Designing a minibinder against bacterial tRNA(adenine(34)) deaminase

A surface that mixes charged side chains with aliphatic and aromatic ones poses a chemical problem: a binder has to cover the greasy parts without stripping water from charges it cannot pair. This site on bacterial tRNA(adenine(34)) deaminase was such a surface, and variants of a 65-residue minibinder were compared against it. All structures and binding outcomes here were predicted by a computational model, and none was measured in an assay.

Target sequence: MLSNFNELDHEYFMGEALKEAENAGKRGDRAIGTVIVHHNEIIARGSNKIESYDNNLLHAEIDAMNKCGSYLRKHARECVIYTTVEPCIMCLSSIVMGNIRSVVYAREDKYMNMKPFIQSNPYIEKRVHHYLGEYWKKILLIY

Starting binder: QRWKDMSPEARAARRQRFIAARDYVENLPLNGKGPRTNEGEKAMVSKLVAIIMAGSPEEVRRLLQ

Co-folded model of the target and the binder:
């Protein structure tokens, strides 16, 4: 169980995910990026590769998780995934099945509408411990 | 340096750059090269990264013009 979620530097790690998004955009892919963090260190980076690899499943989240699969087998419950756009149905399901319980995203996906999806499925709801969205908007709630 | 070695002053300055980046996104015009196209999305993300990585408040102001 991740006990230090609120002590993590979400601002820094989202900035790193944004850099991965920029890399994707420069390649001609959707500008979406992801980092996976354990013990305050980035253990994997991913970016959207759908156009580059001609593969509709190569979302930034999947790319990042595939780079650290064996690490996640042991440590996923202590990890946080940071992604620049709210995970879709495939990616959130993959995150849950991969045992990552903490998700931070920058931009909401209004069409995918994932919050009711999480709430209406007890299996998913029990396995999503942190789902922090629109991070830069919430930073400003302090002021 | 690592993010955890950042001074309180550096973290505060970074916070201001993230605030500026949020303001930029919230004020984007919807009729034009906004984030609804791949080119608009790329331009938005490149500007966000530039704002976050800016070396001074003056550079942030220039990026927002």
């Amino acid at each position: 169980m991740l006990s230090n979620f609120n002590e993590l530097d979400h601002e820094y790690f989202m900035g790193e995910a944004l850099k991965e998004a920029e890399n994707a955009g420069k390649r001609g892919d959707r500008a979406i990026g992801t980092v996976i963090v354990h013990h305050n260190e980035i253990i994997a980076r991913g970016s959207n590769k759908i156009e580059s690899y001609d593969n509709n499943l190569l979302h930034a989240e999947i790319d990042a998780m595939n780079k650290c699969g064996s690490y996640l087998r042991k440590h996923a419950r202590e990890c946080v995934i940071y992604t620049t756009v709210e995970p879709c149905i495939m990616c959130l399901s993959s995150i849950v099945m991969g045992n990552i319980r903490s998700v931070v995203y920058a931009r909401e996906d209004k069409y995918m509408n994932m919050k009711p999806f999480i709430q209406s499925n007890p299996y998913i709801e029990k396995r999503v411990h942190h789902y922090l969205g629109e991070y830069w908007k919430k930073i400003l709630l302090i002021y | 340096q690592r993010w955890k070695d950042m001074s309180p002053e550096a973290r505060a300055a970074r916070r201001q750059r993230f605030i500026a980046a949020r303001d930029y996104v919230e004020n984007l015009p919807l009729n034009g090269k906004g984030p609804r196209t791949n080119e608009g999305e790329k331009a938005m993300v490149s500007k966000l990264v530039a704002i976050i990585m800016a070396g001074s408040p003056e550079e942030v102001r220039r990026l927002l013009q």

Each round mutated the parent, meaning the best design up to that point.

Round 1 made V45I, which underperformed the parent in silico. On the binder's second helix, both valine and isoleucine rested against target Ala21, Glu22 and Ala31. The extra carbon may have fitted poorly, but the unchanged partners left the loss unexplained.

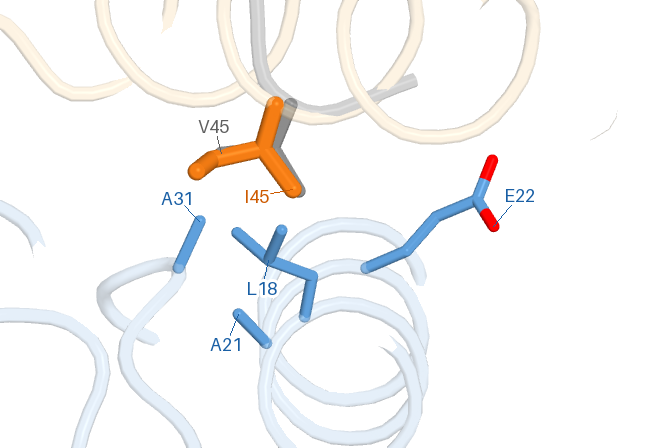
V45I is shown with the old side chain in gray, the new one in orange, and target Leu18, Ala21, Glu22 and Ala31 in blue. Each close-up shows one of several predicted models, with close polar atoms joined by dashes; the discussion ignores those that don't recur across predictions.

In round 2, F18R was predicted to diminish binding greatly. Phe18, on the binder's first helix, had lain against target Glu11. Although arginine could in principle pair with that acid, the mutant could not be placed reliably on the target.

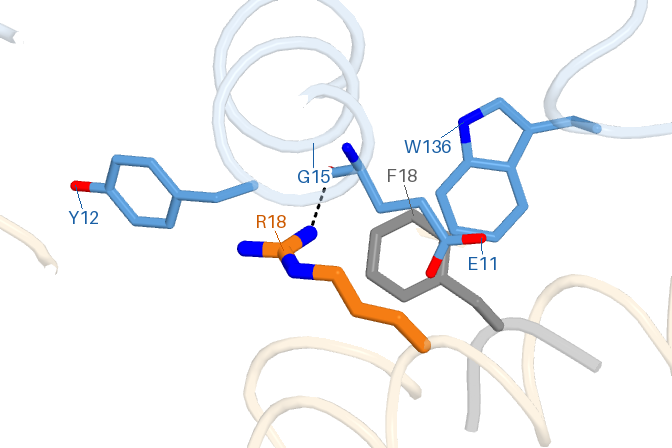
F18R is shown with target Glu11, Tyr12, Gly15 and Trp136.

Round 3 tried R15K, and predicted binding was essentially unchanged. Arg15 on the binder's first helix had formed a salt bridge with target Glu11 and touched Ile139. Lysine lost the bridge but contacted target Ile139 and Tyr143, perhaps an even trade. The parent kept arginine.

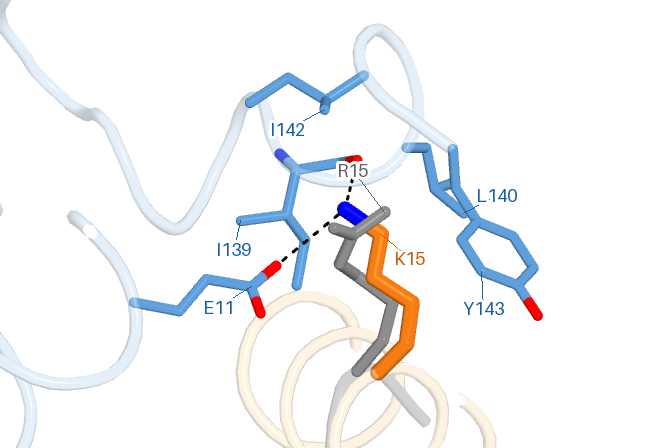
R15K appears beside target Glu11, Ile139 and Tyr143.

V49I, in round 4, was predicted to bind far worse. Val49 on the binder's second helix had nestled among target Leu18, Lys19 and Glu22, whereas the mutant had no dependable docking arrangement. Such sensitivity to one carbon suggested a tight space.

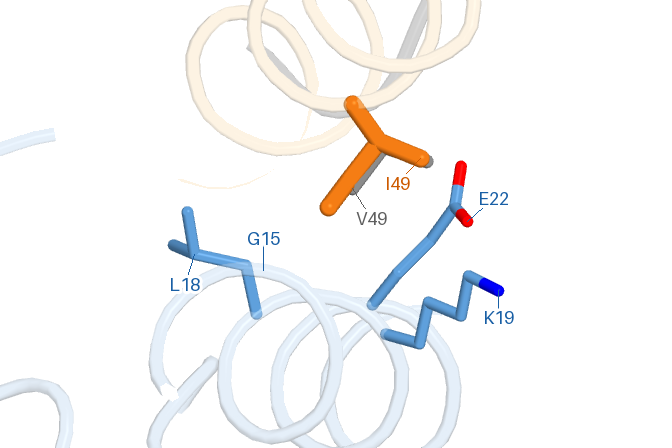
V49I is drawn with target Leu18, Lys19 and Glu22.

Round 5 introduced K42L, which outperformed the parent in silico. On the binder's second helix, lysine had contacted only target Gly25, while leucine also reached Glu22 and Lys26. It plausibly covered the hydrocarbon stems of those side chains while removing a positive charge near the target's lysine. K42L was carried forward.

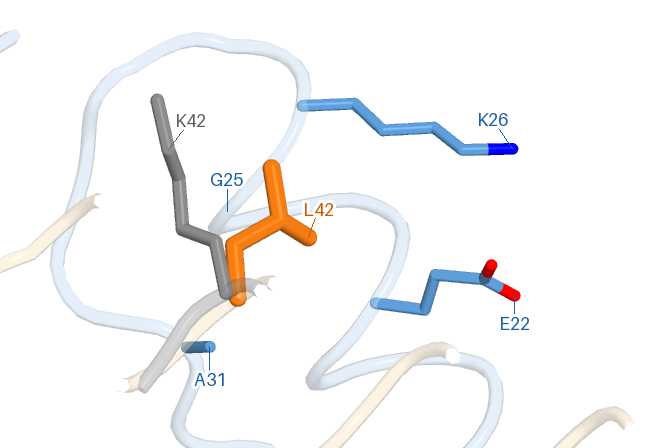
K42L is shown among target Glu22, Gly25 and Lys26.

Round 6 repeated F18R on the new parent, and it underperformed badly in silico. The binder's phenylalanine had touched target Glu11 and Trp136. Arginine formed a salt bridge with Glu11 but lost Trp136, and binder Arg15 let go of target Ile139. A charge pair apparently could not replace the ring's packing.

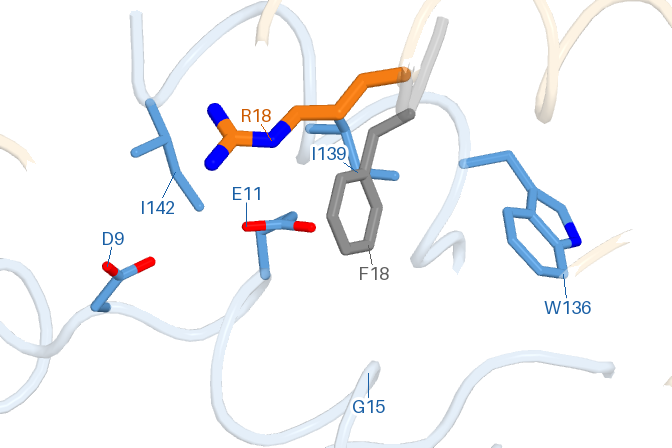
F18R appears with target Glu11, Trp136 and Ile139.

In round 7, R22V/V49W was predicted to bind much worse. Arg22 on the binder's first helix had leaned on target Trp136 and Leu140, and binder Val49 on target Leu18, Lys19 and Glu22. No trustworthy complex emerged for the mutant. Crowding by tryptophan would agree with round 4, but the two mutations were not separated.

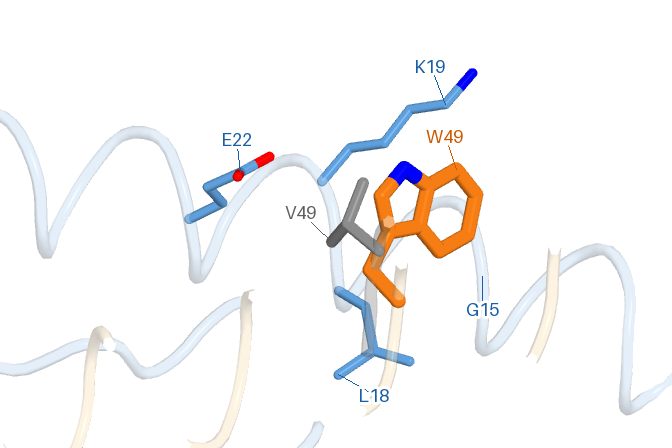
V49W is shown with target Leu18, Lys19 and Glu22.

Round 8 tested L42H/V49D, with a large predicted loss of binding. Both binder positions had offered nonpolar surface around target Glu22, and the mutant's placement was too uncertain to interpret. Aspartate beside that glutamate might be repelled, although the histidine could also have contributed.

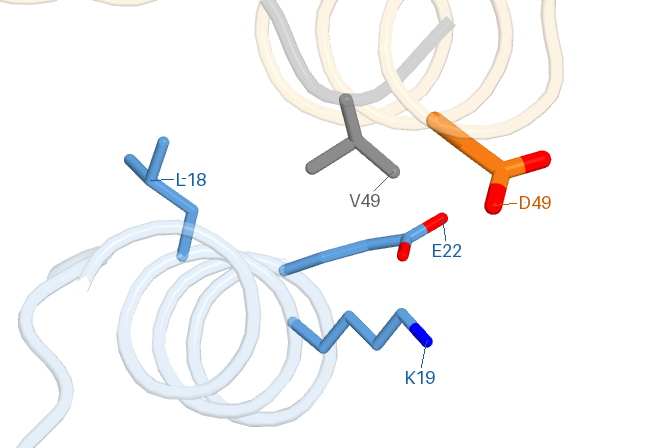
V49D is drawn beside target Leu18, Lys19 and Glu22.

V49A, in round 9, fell far below the parent in silico. Alanine retained target Leu18 but lost Lys19 and Glu22. The binder shifted, and its Trp3 left target Asp9, Tyr12 and Phe13. Since both smaller and larger side chains fared poorly, valine seemed to set the spacing between the helix and the target.

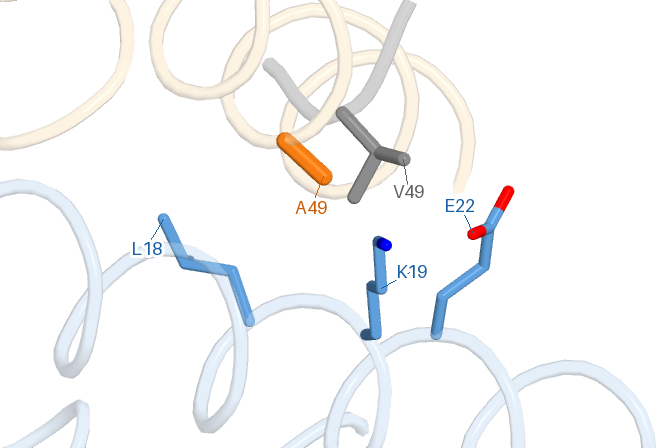
V49A appears with target Leu18, Lys19 and Glu22.

Round 10 made W3Y/R22L, which was predicted to diminish binding sharply. In the binder's N-terminal loop, tyrosine kept tryptophan's contacts with target Asp9, Tyr12, Phe13 and Asn40. Binder Leu22 held target Leu140 but lost Trp136, and binder Arg14 lost its bridge to target Glu11. This cast suspicion on R22L without isolating it.

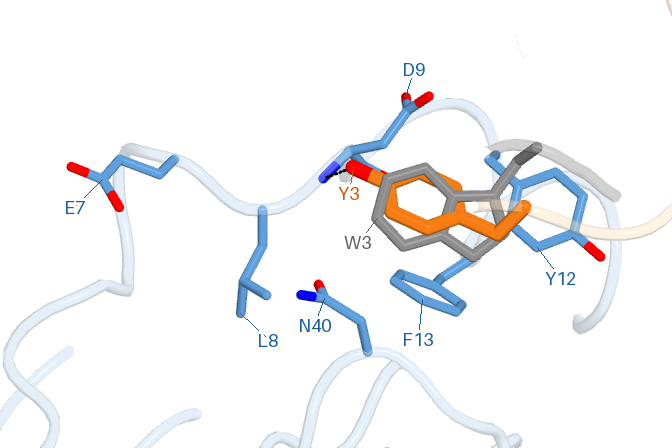
W3Y is shown with target Asp9, Tyr12, Phe13 and Asn40.

In round 11, W3S/R22Y underperformed by a wide margin in silico. Binder Ser3 hydrogen-bonded to target Asp9 but gave up Tyr12, Phe13 and Asn40, while binder Tyr22 kept target Trp136 and exchanged Leu140 for Ala106. The binder also moved. Lost aromatic packing in the loop was a plausible cost, though either mutation could have been responsible.

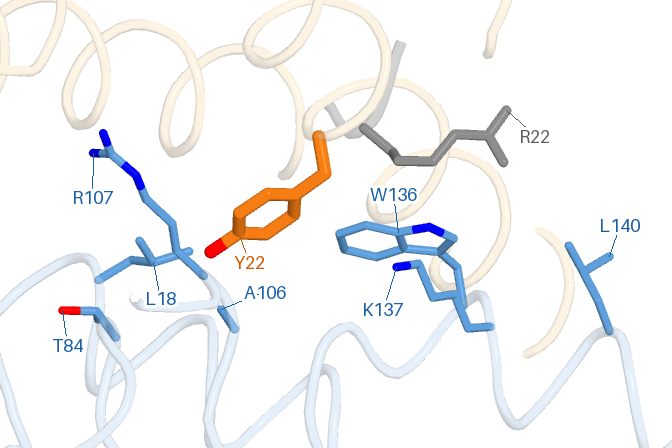
R22Y is drawn with target Ala106, Trp136 and Leu140.

Round 12 tried I19Y, which was predicted to boost binding greatly. Ile19 on the binder's first helix had touched target Leu140; tyrosine instead lay against target Glu11 and hydrogen-bonded to it. Its ring can cover a glutamate's stem while its hydroxyl satisfies the carboxylate. The binder settled into a new position, where its Gln1 and Trp3 made backbone hydrogen bonds to target Tyr12 and Trp3 also bonded to target Asp9. Binder Arg14 lost its bridges to target Asp9 and Glu11, so the gain probably reflected the whole rearrangement. I19Y joined K42L in the parent.

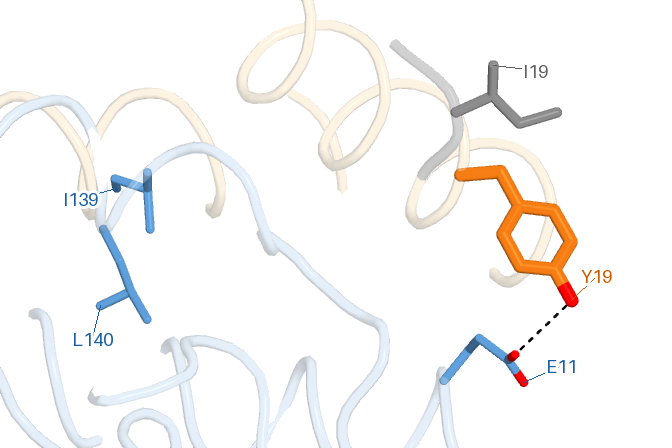
I19Y is shown with target Glu11, Ile139 and Leu140.

Round 13 returned to R15K, now predicted to bind far worse. In this parent, binder Arg15 bridged to target Asp9 while resting on Glu11. Lysine paired with Glu11 instead, and although binder Arg14 picked up Asp9, binder Trp3 lost its hydrogen bonds. A swap that was neutral in round 3 had become costly, perhaps because the new arrangement needed arginine's reach and broad guanidinium group.

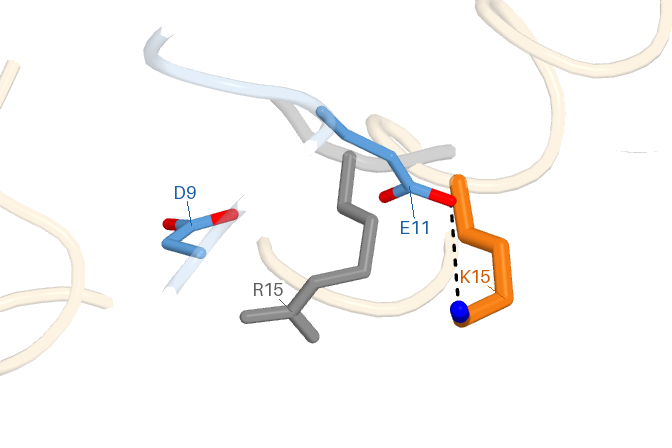
R15K appears beside target Asp9 and Glu11.

In round 14, P29Y/L48A outperformed the parent in silico. Pro29 on the binder's first helix had lacked a lasting partner, whereas tyrosine reached target Ile139. On the second helix, alanine gave up the contact of binder Leu48 with target Trp136. Added packing and removal of a helix-straining proline may have helped, but neither mutation was tested alone. Both were carried forward.

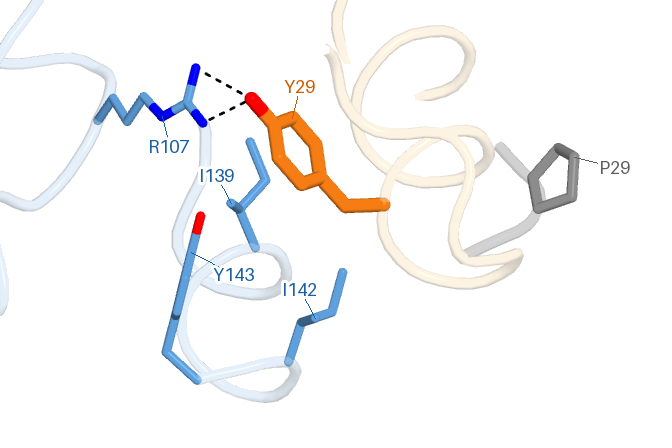
P29Y is shown near target Ile139, Ile142 and Tyr143, with the old binder superimposed on the new pose.

Round 15 introduced R15L, and predicted binding dropped steeply. Leucine still touched target Glu11 but could not form arginine's salt bridges to Asp9 and Glu11. The binder shifted, and its Arg11 and Arg14 paired with Asp9 without rescuing it. As in round 13, binder Trp3 lost its hydrogen bond to Asp9, suggesting that Arg15 helped keep the loop seated.

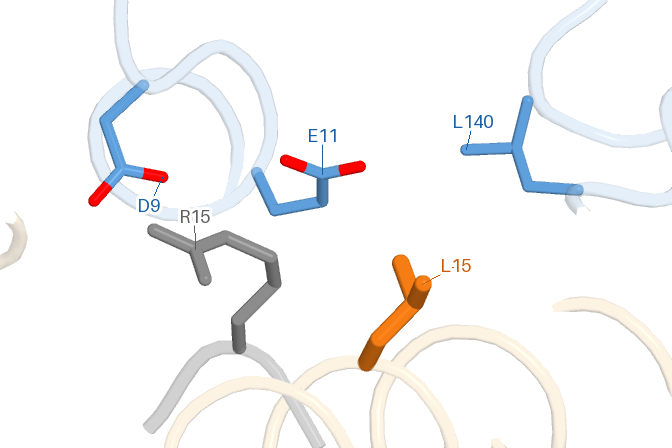
R15L is drawn with target Asp9, Glu11 and Leu140.

W3Y/S46K, in round 16, roughly matched the parent in silico. Binder Tyr3 preserved tryptophan's packing and its hydrogen bond to target Asp9, though not the backbone bond to Tyr12. On the binder's second helix, Lys46 lost serine's hydrogen bond to target Glu22 but lay against both Glu22 and Lys26. Tyrosine thus seemed tolerable in the loop, unless the two effects cancelled. Neither mutation was kept.

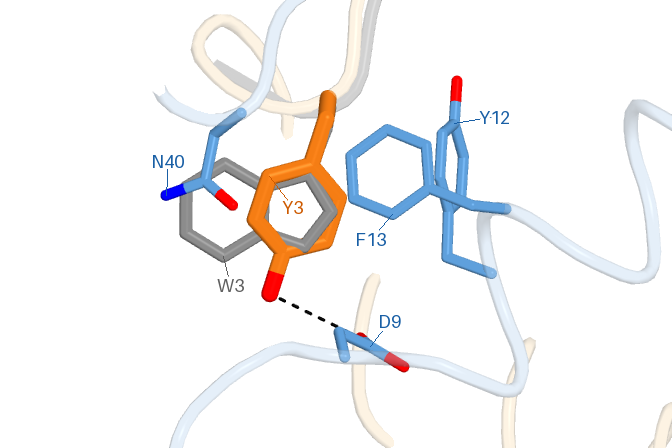
W3Y appears among target Asp9, Tyr12, Phe13 and Asn40.

The best design was the one from round 14, which carried I19Y/P29Y/K42L/L48A and was predicted to bind far better than the starting binder.

Final sequence: QRWKDMSPEARAARRQRFYAARDYVENLYLNGKGPRTNEGELAMVSKAVAIIMAGSPEEVRRLLQ

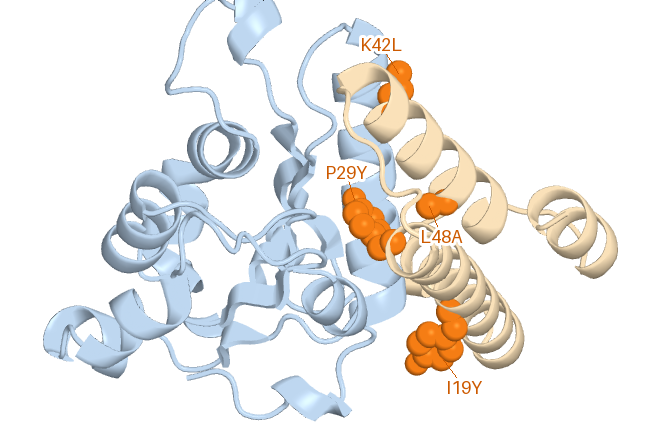
The whole final complex is shown with the target in pale blue, the binder in pale orange, and side chains that differ from the start as orange spheres.

Around target Asp9, Glu11 and Tyr12, the predictions favored aromatic packing combined with well-placed polar groups. On the binder this meant phenylalanine at 18, a hydrogen-bonding tyrosine at 19, arginine at 15 to pair with the acids, and probably a large aromatic at 3. Near target Trp136 and Ile139, they favored designs with binder Arg22 and Tyr29, although that evidence came only from paired mutations.

Along the target helix from Leu18 to Lys26, the predictions favored closely sized aliphatic side chains on the binder: leucine at 42 and valine at 45 and 49. They argued against enlarging either valine, shrinking Val49, trading the ring of Phe18 for arginine, or replacing Arg15 once Tyr19 was in place.